A lone proline sits in the loop between two helices of our target, a DUF1878 domain-containing protein from Bacillaceae. That loop, its flanking helices and the end of the chain form the site for a 123-residue nanobody.

The target: MDSIEKRLETLEYYQTLFFQMIDKNAGPFFHLVIKNGLTKEEIEGIHAICQELQSQYEDQKAQGLVIYTDLLTQFAGQLHPKLNVDETVQALLKQSLYRELMEEFSKIIHA

The starting nanobody: QVQLQESGGGLVQAGGSLRLSCTASGRINIILKIGWFRQAPGKDREFVAAIRWSDGTTDNAGSVKGRFTISRDNAKNTVYLQMNSLKPEDTAVYYCAARDVSNPRDLEKYTYWGQGTQVTVSS

Computed backbone of the complex, before any changes:
């Protein structure tokens, strides 16, 4: 029976093989978080941040607000420090995660 | 929250080359762009070149197009300005500056600035 260490080594090796085989354009956010070595909890934390901000975005939009720089500031303040803010916004947008929110963030960043 | 340190300035003869470096530290994950600006004595500060932190897209002022190249080394958090075919009119203090997410509504506002490095081009 293989030790836990040997099984982890084998799985980590398989991960490198899969990473070479995948088209990073199909999952740019997943590629980004794997490349930077984020844990499951850290990735779930990013989703929680985005879900909360998307809820706030929908509320603000329904109230007639058209300026969302406060949400981008909150996103930047809460995002994991390993991840660049602009790169993460683009990765989420390209993967169609939180699309409307990320479109607004991208507009602010590139305006 | 972001500190910038320039290096690489000096004295060079016309036609020569210099490479300026700008090393970023602190909360570098909020950086959107790193830019180079220059200011000659008695003149306004002018834009030279910039690079987007995330994808390496560059923008150069027309006066330096074809002569200056901006690049980034991700591993060192360093941006370079390679200056070739230098002319006496390139003489100035060169500043590295960072635009970050804390000022997303002011496209010309660079929040963090280095102390500057002197470039002198003799004829």
């Amino acid at each position: 029976m293989d030790s836990i260490e040997k099984r982890l080594e084998t799985l980590e090796y398989y991960q490198t093989l899969f990473f070479q085989m995948i088209d990073k354009n199909a999952g740019p956010f997943f590629h980004l978080v794997i490349k930077n070595g984020l844990t499951k909890e850290e990735i779930e934390g990013i989703h929680a941040i985005c879900q909360e901000l998307q809820s706030q975005y929908e509320d603000q939009k329904a109230q007639g607000l058209v300026i969302y720089t406060d949400l981008l500031t909150q996103f930047a303040g809460q995002l994991h420090p390993k991840l660049n803010v602009d790169e993460t916004v683009q990765a989420l947008l390209k993967q169609s995660l939180y699309r409307e929110l990320m479109e607004e963030f991208s507009k602010i960043i590139h305006a | 929250q972001v500190q910038l340190q320039e290096s690489g300035g000096g004295l060079v003869q016309a036609g020569g080359s210099l490479r300026l470096s700008c090393t970023a530290s602190g909360r570098i994950n909020i950086i959107l762009k790193i830019g180079w600006f220059r200011q000659a004595p008695g003149k306004d500060r002018e834009f030279v070149a910039a690079i987007r932190w995330s994808d390496g897209t560059t923008d150069n002022a027309g006066s330096v197009k074809g002569r200056f190249t901006i690049s980034r080394d991700n591993a060192k958090n360093t941006v370079y300005l390679q200056m070739n075919s230098l002319k006496p009119e390139d003489t100035a203090v060169y500043y590295c500056a960072a635009r970050d997410v804390s000022n997303p509504r002011d496209l010309e506002k660079y929040t963090y600035w280095g102390q500057g490095t002197q470039v002198t081009v003799s004829s």

All structures and binding outcomes here are predictions from modelled interfaces, and none is measured. Numbering runs sequentially along each chain, with no antibody scheme.

At the start, the nanobody's CDR1 lies along the target's P81 loop, CDR2 meets the acidic D86 and E87, and CDR3 reaches V85 and T69. Each round mutates the nanobody and compares it with the reference, the best design so far.

Would I28N/R99I/V101P hurt the nanobody's grip? Yes, predicted binding is far weaker, and no reliable pose emerges. In the reference, CDR1's I28 grazes the target's N84, CDR3's R99 has no steady partner, and V101 rests against the target's V85. Proline could distort CDR3, but the three mutations can't be judged separately.

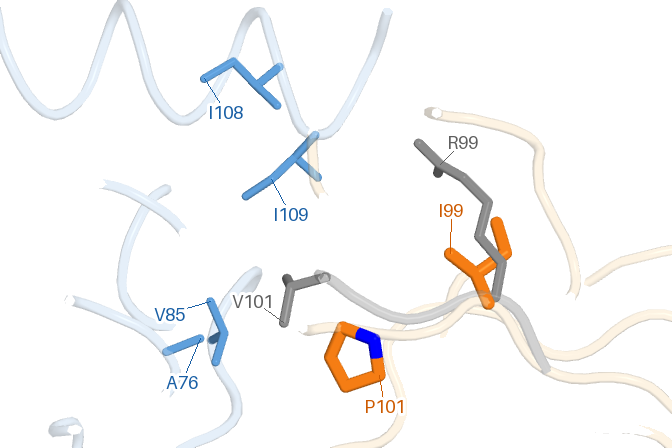
V101P and R99I laid onto the earlier pose near target A76, V85, I108 and I109, with old side chains gray, new ones orange and target residues blue. Dashes in these pictures mark polar contacts in a single prediction; the discussion ignores those that don't recur across predictions.

Up, down or flat: where does R99F alone send predicted binding? Sharply down, again without a trustworthy pose. Since R99 makes no steady contact at this stage, the contacts don't explain it. Perhaps CDR3 needs a flexible, polar side chain here to hold its shape.

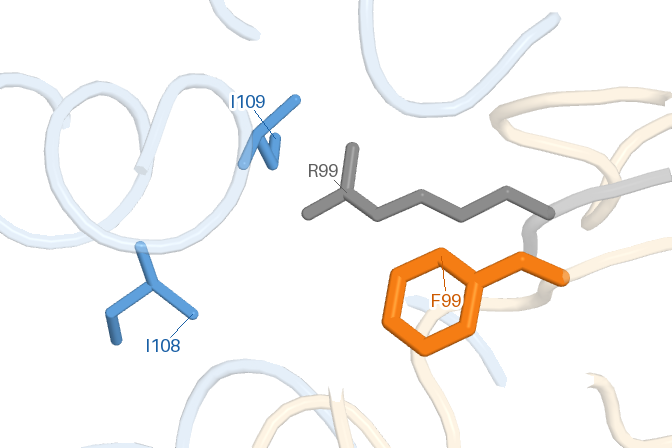
R99F beside target I108 and I109.

How is N29W/R52H/R105N expected to compare with the reference? It is likely much impaired, and the model can't place it with confidence. The nanobody's R52 only brushes target D86 and H110, and its R105 brushes T69. N29 does much more, lying against the target's P81 and hydrogen bonding to L83, N84 and V85, the last two through its own backbone. A bulky tryptophan there is the natural suspect, though it isn't tested alone.

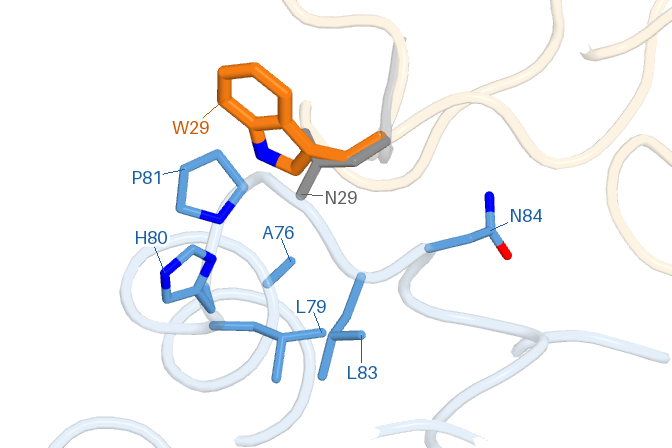
N29W laid onto the earlier pose, near target H80, P81, L83 and N84.

Does N29G/L32P/R99Y do anything to binding? Yes, it is predicted to weaken it severely, leaving no credible pose. Glycine removes the side chain that meets the target's P81 and L83, proline replaces a CDR1 leucine lying against target D86 and I109, and position 99 again turns aromatic. Any of these could be responsible.

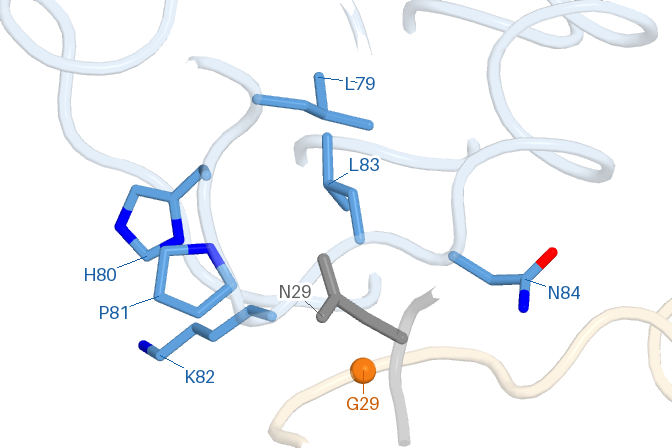
N29G laid onto the earlier pose, along the target loop from L79 to N84.

What's the predicted effect of I30T/L32I/V101I? Positive, and this becomes the reference. Where V101 met only the target's V85, I101 also reaches L72 and I109, so one extra carbon plausibly fills out a hydrophobic patch. I32 keeps target I109 but leaves D86, T30 skims V85 as I30 did, and CDR2's R52 now leans on target H110. Position 101 offers the clearest explanation, although the gain belongs to the trio.

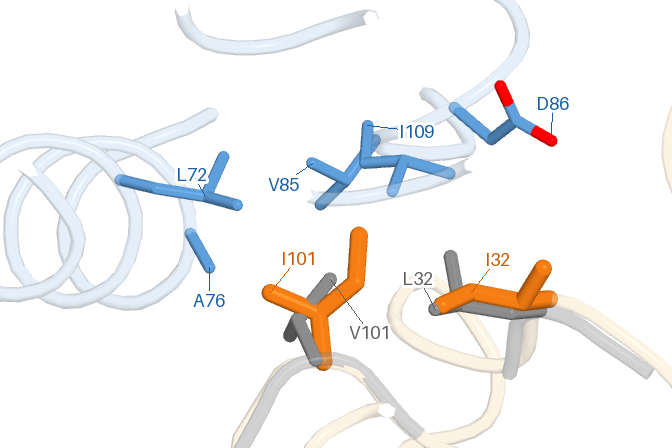
V101I and L32I with target L72, A76, V85, D86 and I109.

Is predicted binding preserved, improved or reduced after D100A? Improved, so A100 is carried forward. Neither residue at this CDR3 position holds a contact with the target, but I101 gains the target's A76 and the nanobody's L107 gains T69. Trading the aspartate for a small, neutral side chain may let the loop settle closer.

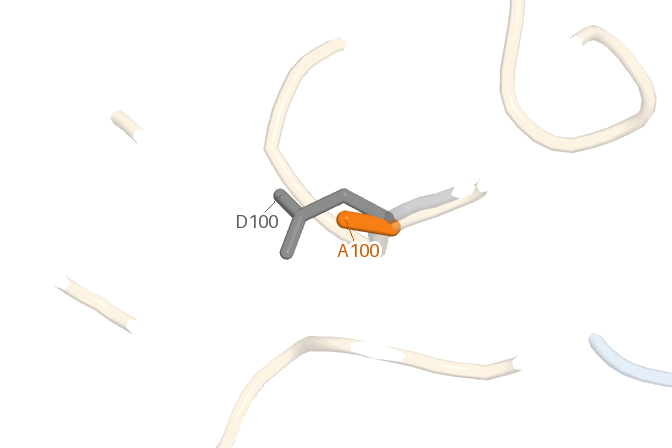
D100A, with no target residue close enough to draw.

Would I28T loosen the nanobody's hold? No, modelled binding holds about steady, and the reference keeps I28. Isoleucine and threonine both just graze the target's N84, which suggests that little depends on this CDR1 side chain being hydrophobic.

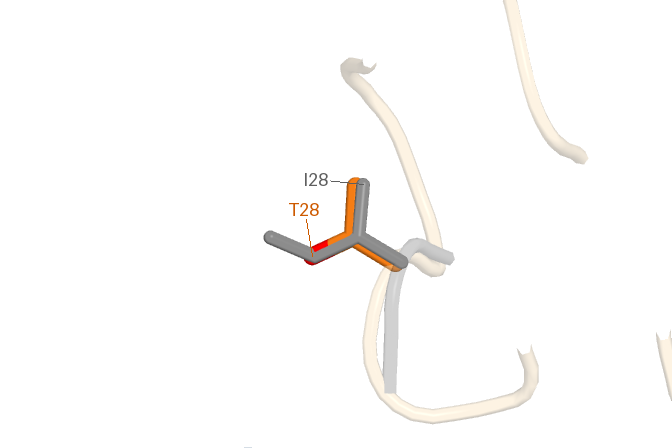
I28T, with no target residue near enough to show.

Does D106L move predicted binding up, down or not at all? Up, and L106 joins the reference. Neither side chain has a lasting contact with the target, so the contacts leave the gain unexplained. This is another acid removed from CDR3, which might suit a site that carries D70, D86 and E87.

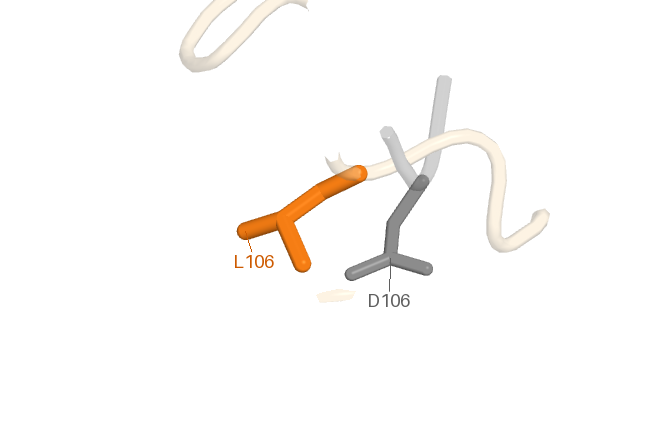
D106L, with no target residue in drawing range.

What should we expect of S102R relative to the reference? Binding is likely far worse. Serine and arginine in this CDR3 position each make only glancing contact with the target's T73, so no lost interaction accounts for the drop. A long, charged side chain may be hard to accommodate so near the helix.

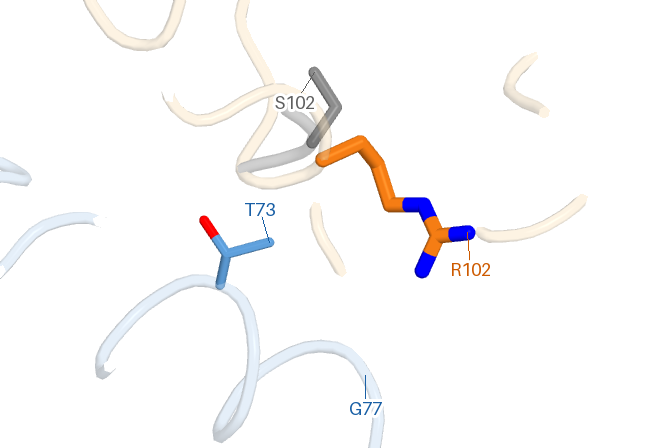
S102R beside target T73 and G77.

Does A100L make any difference? Yes, it greatly weakens predicted binding. Leucine has no steady target contact, just like alanine, but its neighbor R99 loses a hydrogen bond that it now makes in the reference, to the backbone of target I108. With alanine beating both aspartate and leucine, position 100 appears to need a small side chain that leaves the loop undisturbed.

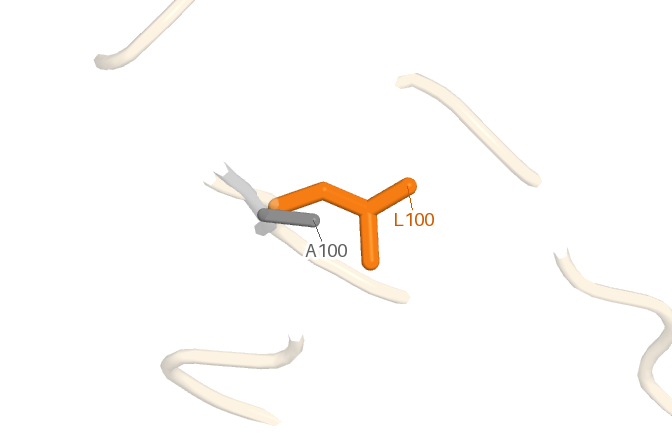
A100L, with no target residue close enough to include.

What verdict sums up the modelled effect of I31H/I32N/I101W? Negative, and heavily so, with no dependable pose. In the reference, the nanobody's I31 bonds through its backbone to target N84, I32 covers I109, and I101 nestles among L72, T73, A76, V85 and I109. Tryptophan may be too large for that space and asparagine too polar for the target's I109, but their effects can't be separated.

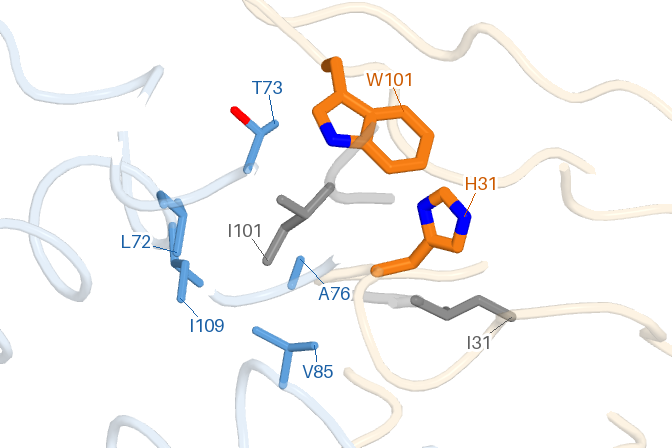
I101W and I31H laid onto the earlier pose, with target L72, T73, A76, V85 and I109.

Does P104Y preserve, improve or reduce binding? It reduces it, in the model. CDR3's P104 sits against the target's T69 and T73, while tyrosine finds no steady partner. Over in CDR2, S54 also loses its hydrogen bond to target D86, hinting that the disturbance spreads across the interface.

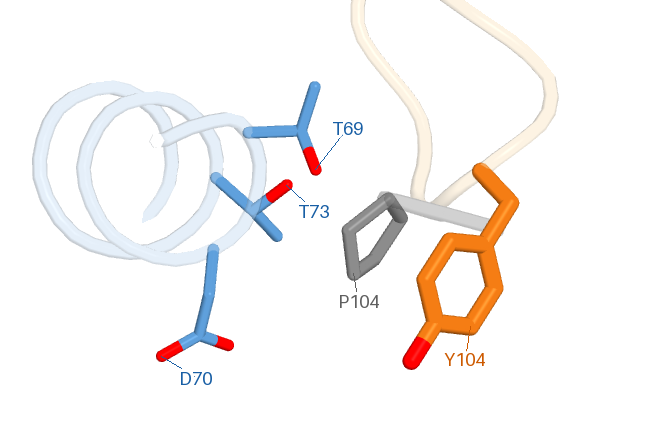
P104Y near target T69, D70 and T73.

Would P104G cost the nanobody some grip? Yes, binding is predicted to weaken. Glycine keeps neither contact with the target's T69 and T73, so excess bulk can't be the whole story at this position. Proline probably supplies both a compact nonpolar surface and a stiff backbone.

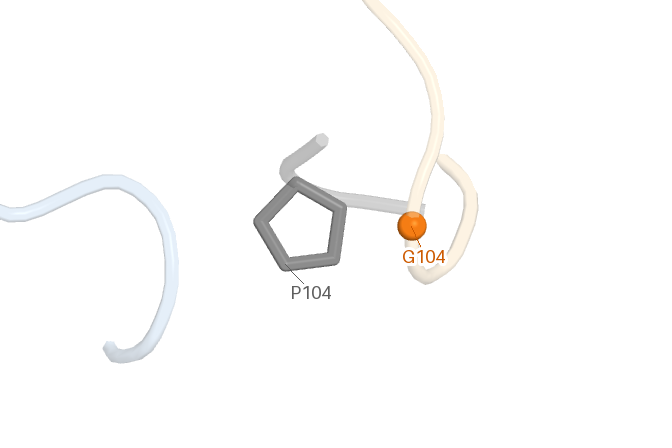
P104G, with the old binder laid onto the new pose and no target residue close enough to draw.

Up, down or flat for L107E? Down, by prediction. The CDR3 leucine lies against the target's T69, and glutamate gives up that contact, while the nanobody's P104 loses both T69 and T73. The leucine and proline seem to hold this stretch of loop against the helix together, a job that a charged side chain does poorly.

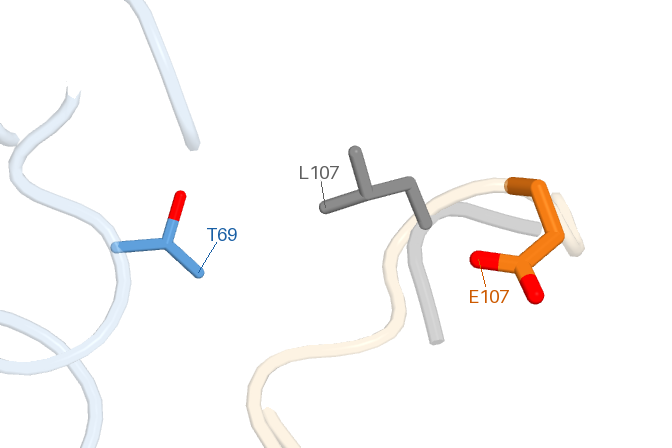
L107E beside target T69.

Where is P104R expected to stand against the reference? Its binding is likely impaired. Arginine makes no steady contact in place of proline's with target T69 and T73. Aromatic, minimal and charged replacements all lose the same contacts, which points to the fit of the proline ring itself.

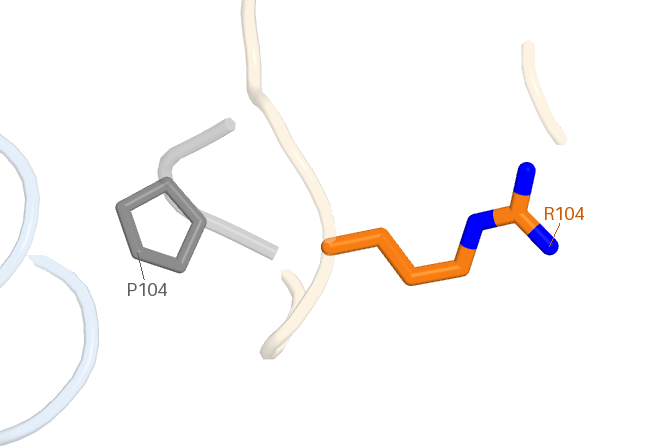
P104R, with the old binder laid onto the new pose and no target residue near enough to show.

Does N103R change binding at all? Yes, the prediction is that it weakens it. Asparagine and arginine both merely brush the target's T73, but next door in CDR3, P104 slips off target T69. The cost may therefore be indirect, through a shift in the loop.

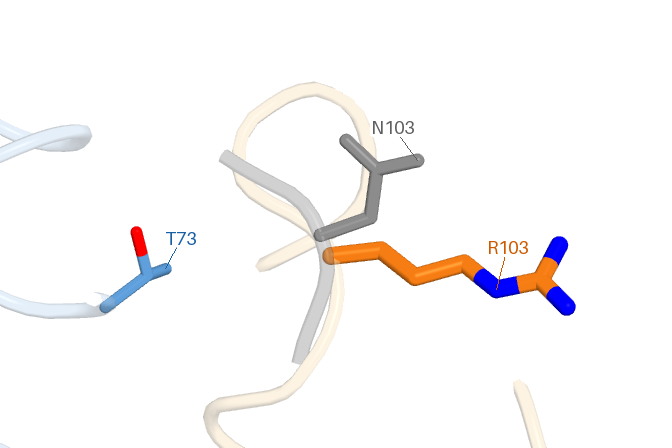
N103R beside target T73.

What does I28T/T30S/E108R do to predicted binding? The effect is negative. The nanobody's R108 reaches the target's terminal A111, where E108 had no steady partner, but R99 loses its bond to the backbone of target I108. In CDR1, T28 still grazes target N84, and S30 keeps a light touch on V85 while losing one on A76. I28T was neutral earlier, so suspicion falls on the other two mutations.

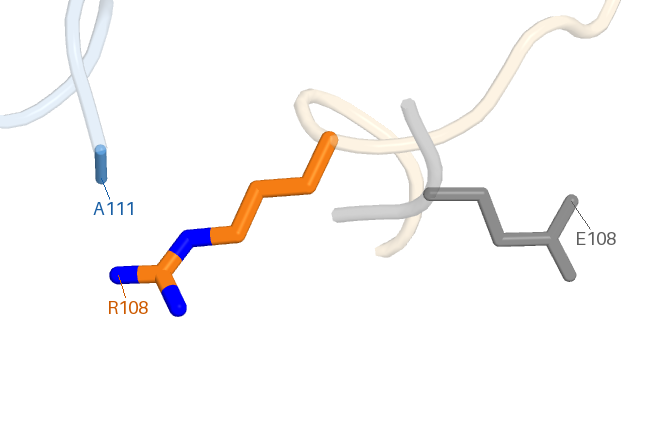
E108R beside target A111.

Is binding preserved, improved or reduced following R27I? It is predicted to be roughly preserved, and the reference keeps R27. The CDR1 arginine hydrogen bonds to the backbone of target A76, and isoleucine replaces that with no steady contact. The bond apparently adds little, perhaps because water competes for it.

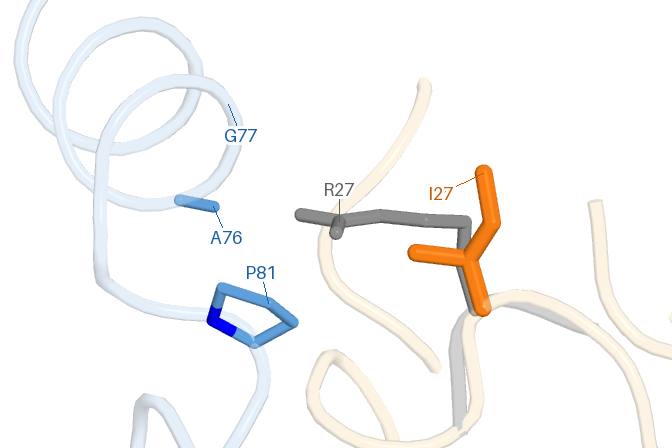
R27I near target A76, G77 and P81.

The best design overall carries I30T/L32I/D100A/V101I/D106L. It has a confidently modelled interface and is predicted to bind far better than the start.

Its sequence: QVQLQESGGGLVQAGGSLRLSCTASGRINTIIKIGWFRQAPGKDREFVAAIRWSDGTTDNAGSVKGRFTISRDNAKNTVYLQMNSLKPEDTAVYYCAARAISNPRLLEKYTYWGQGTQVTVSS

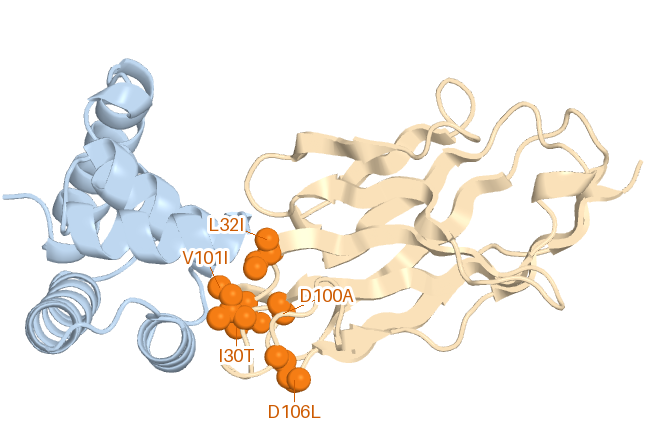
The final complex, with the target pale blue, the nanobody pale orange and side chains that differ from the start as orange spheres.

So what does this target want? The predictions favor a medium-sized aliphatic side chain at nanobody position 101, where isoleucine meets target L72, T73, A76, V85 and I109, with I32 also covering I109. They favor proline at 104 against the target's T69 and T73, supported by leucine at 107.

Polar contacts surround that core in the final model. The nanobody's N29 and the backbone of I31 hold the target's P81 to V85 stretch. R52 forms a salt bridge with target D86 and a hydrogen bond to H110, while S54 bonds to D86 and lies against E87. R99 bonds to the backbone of target I108 and I109. Of these polar positions, only 99 is tested alone.

Elsewhere in the nanobody, the predictions favor alanine at 100 and leucine over aspartate at 106, and they tolerate R27I and I28T. They argue against phenylalanine at 99, bulk at 100, arginine at 102 or 103, replacing P104, and glutamate at 107. Several of those positions make little or no contact with the target, so the shape of CDR3 appears to matter alongside the side chains it presents.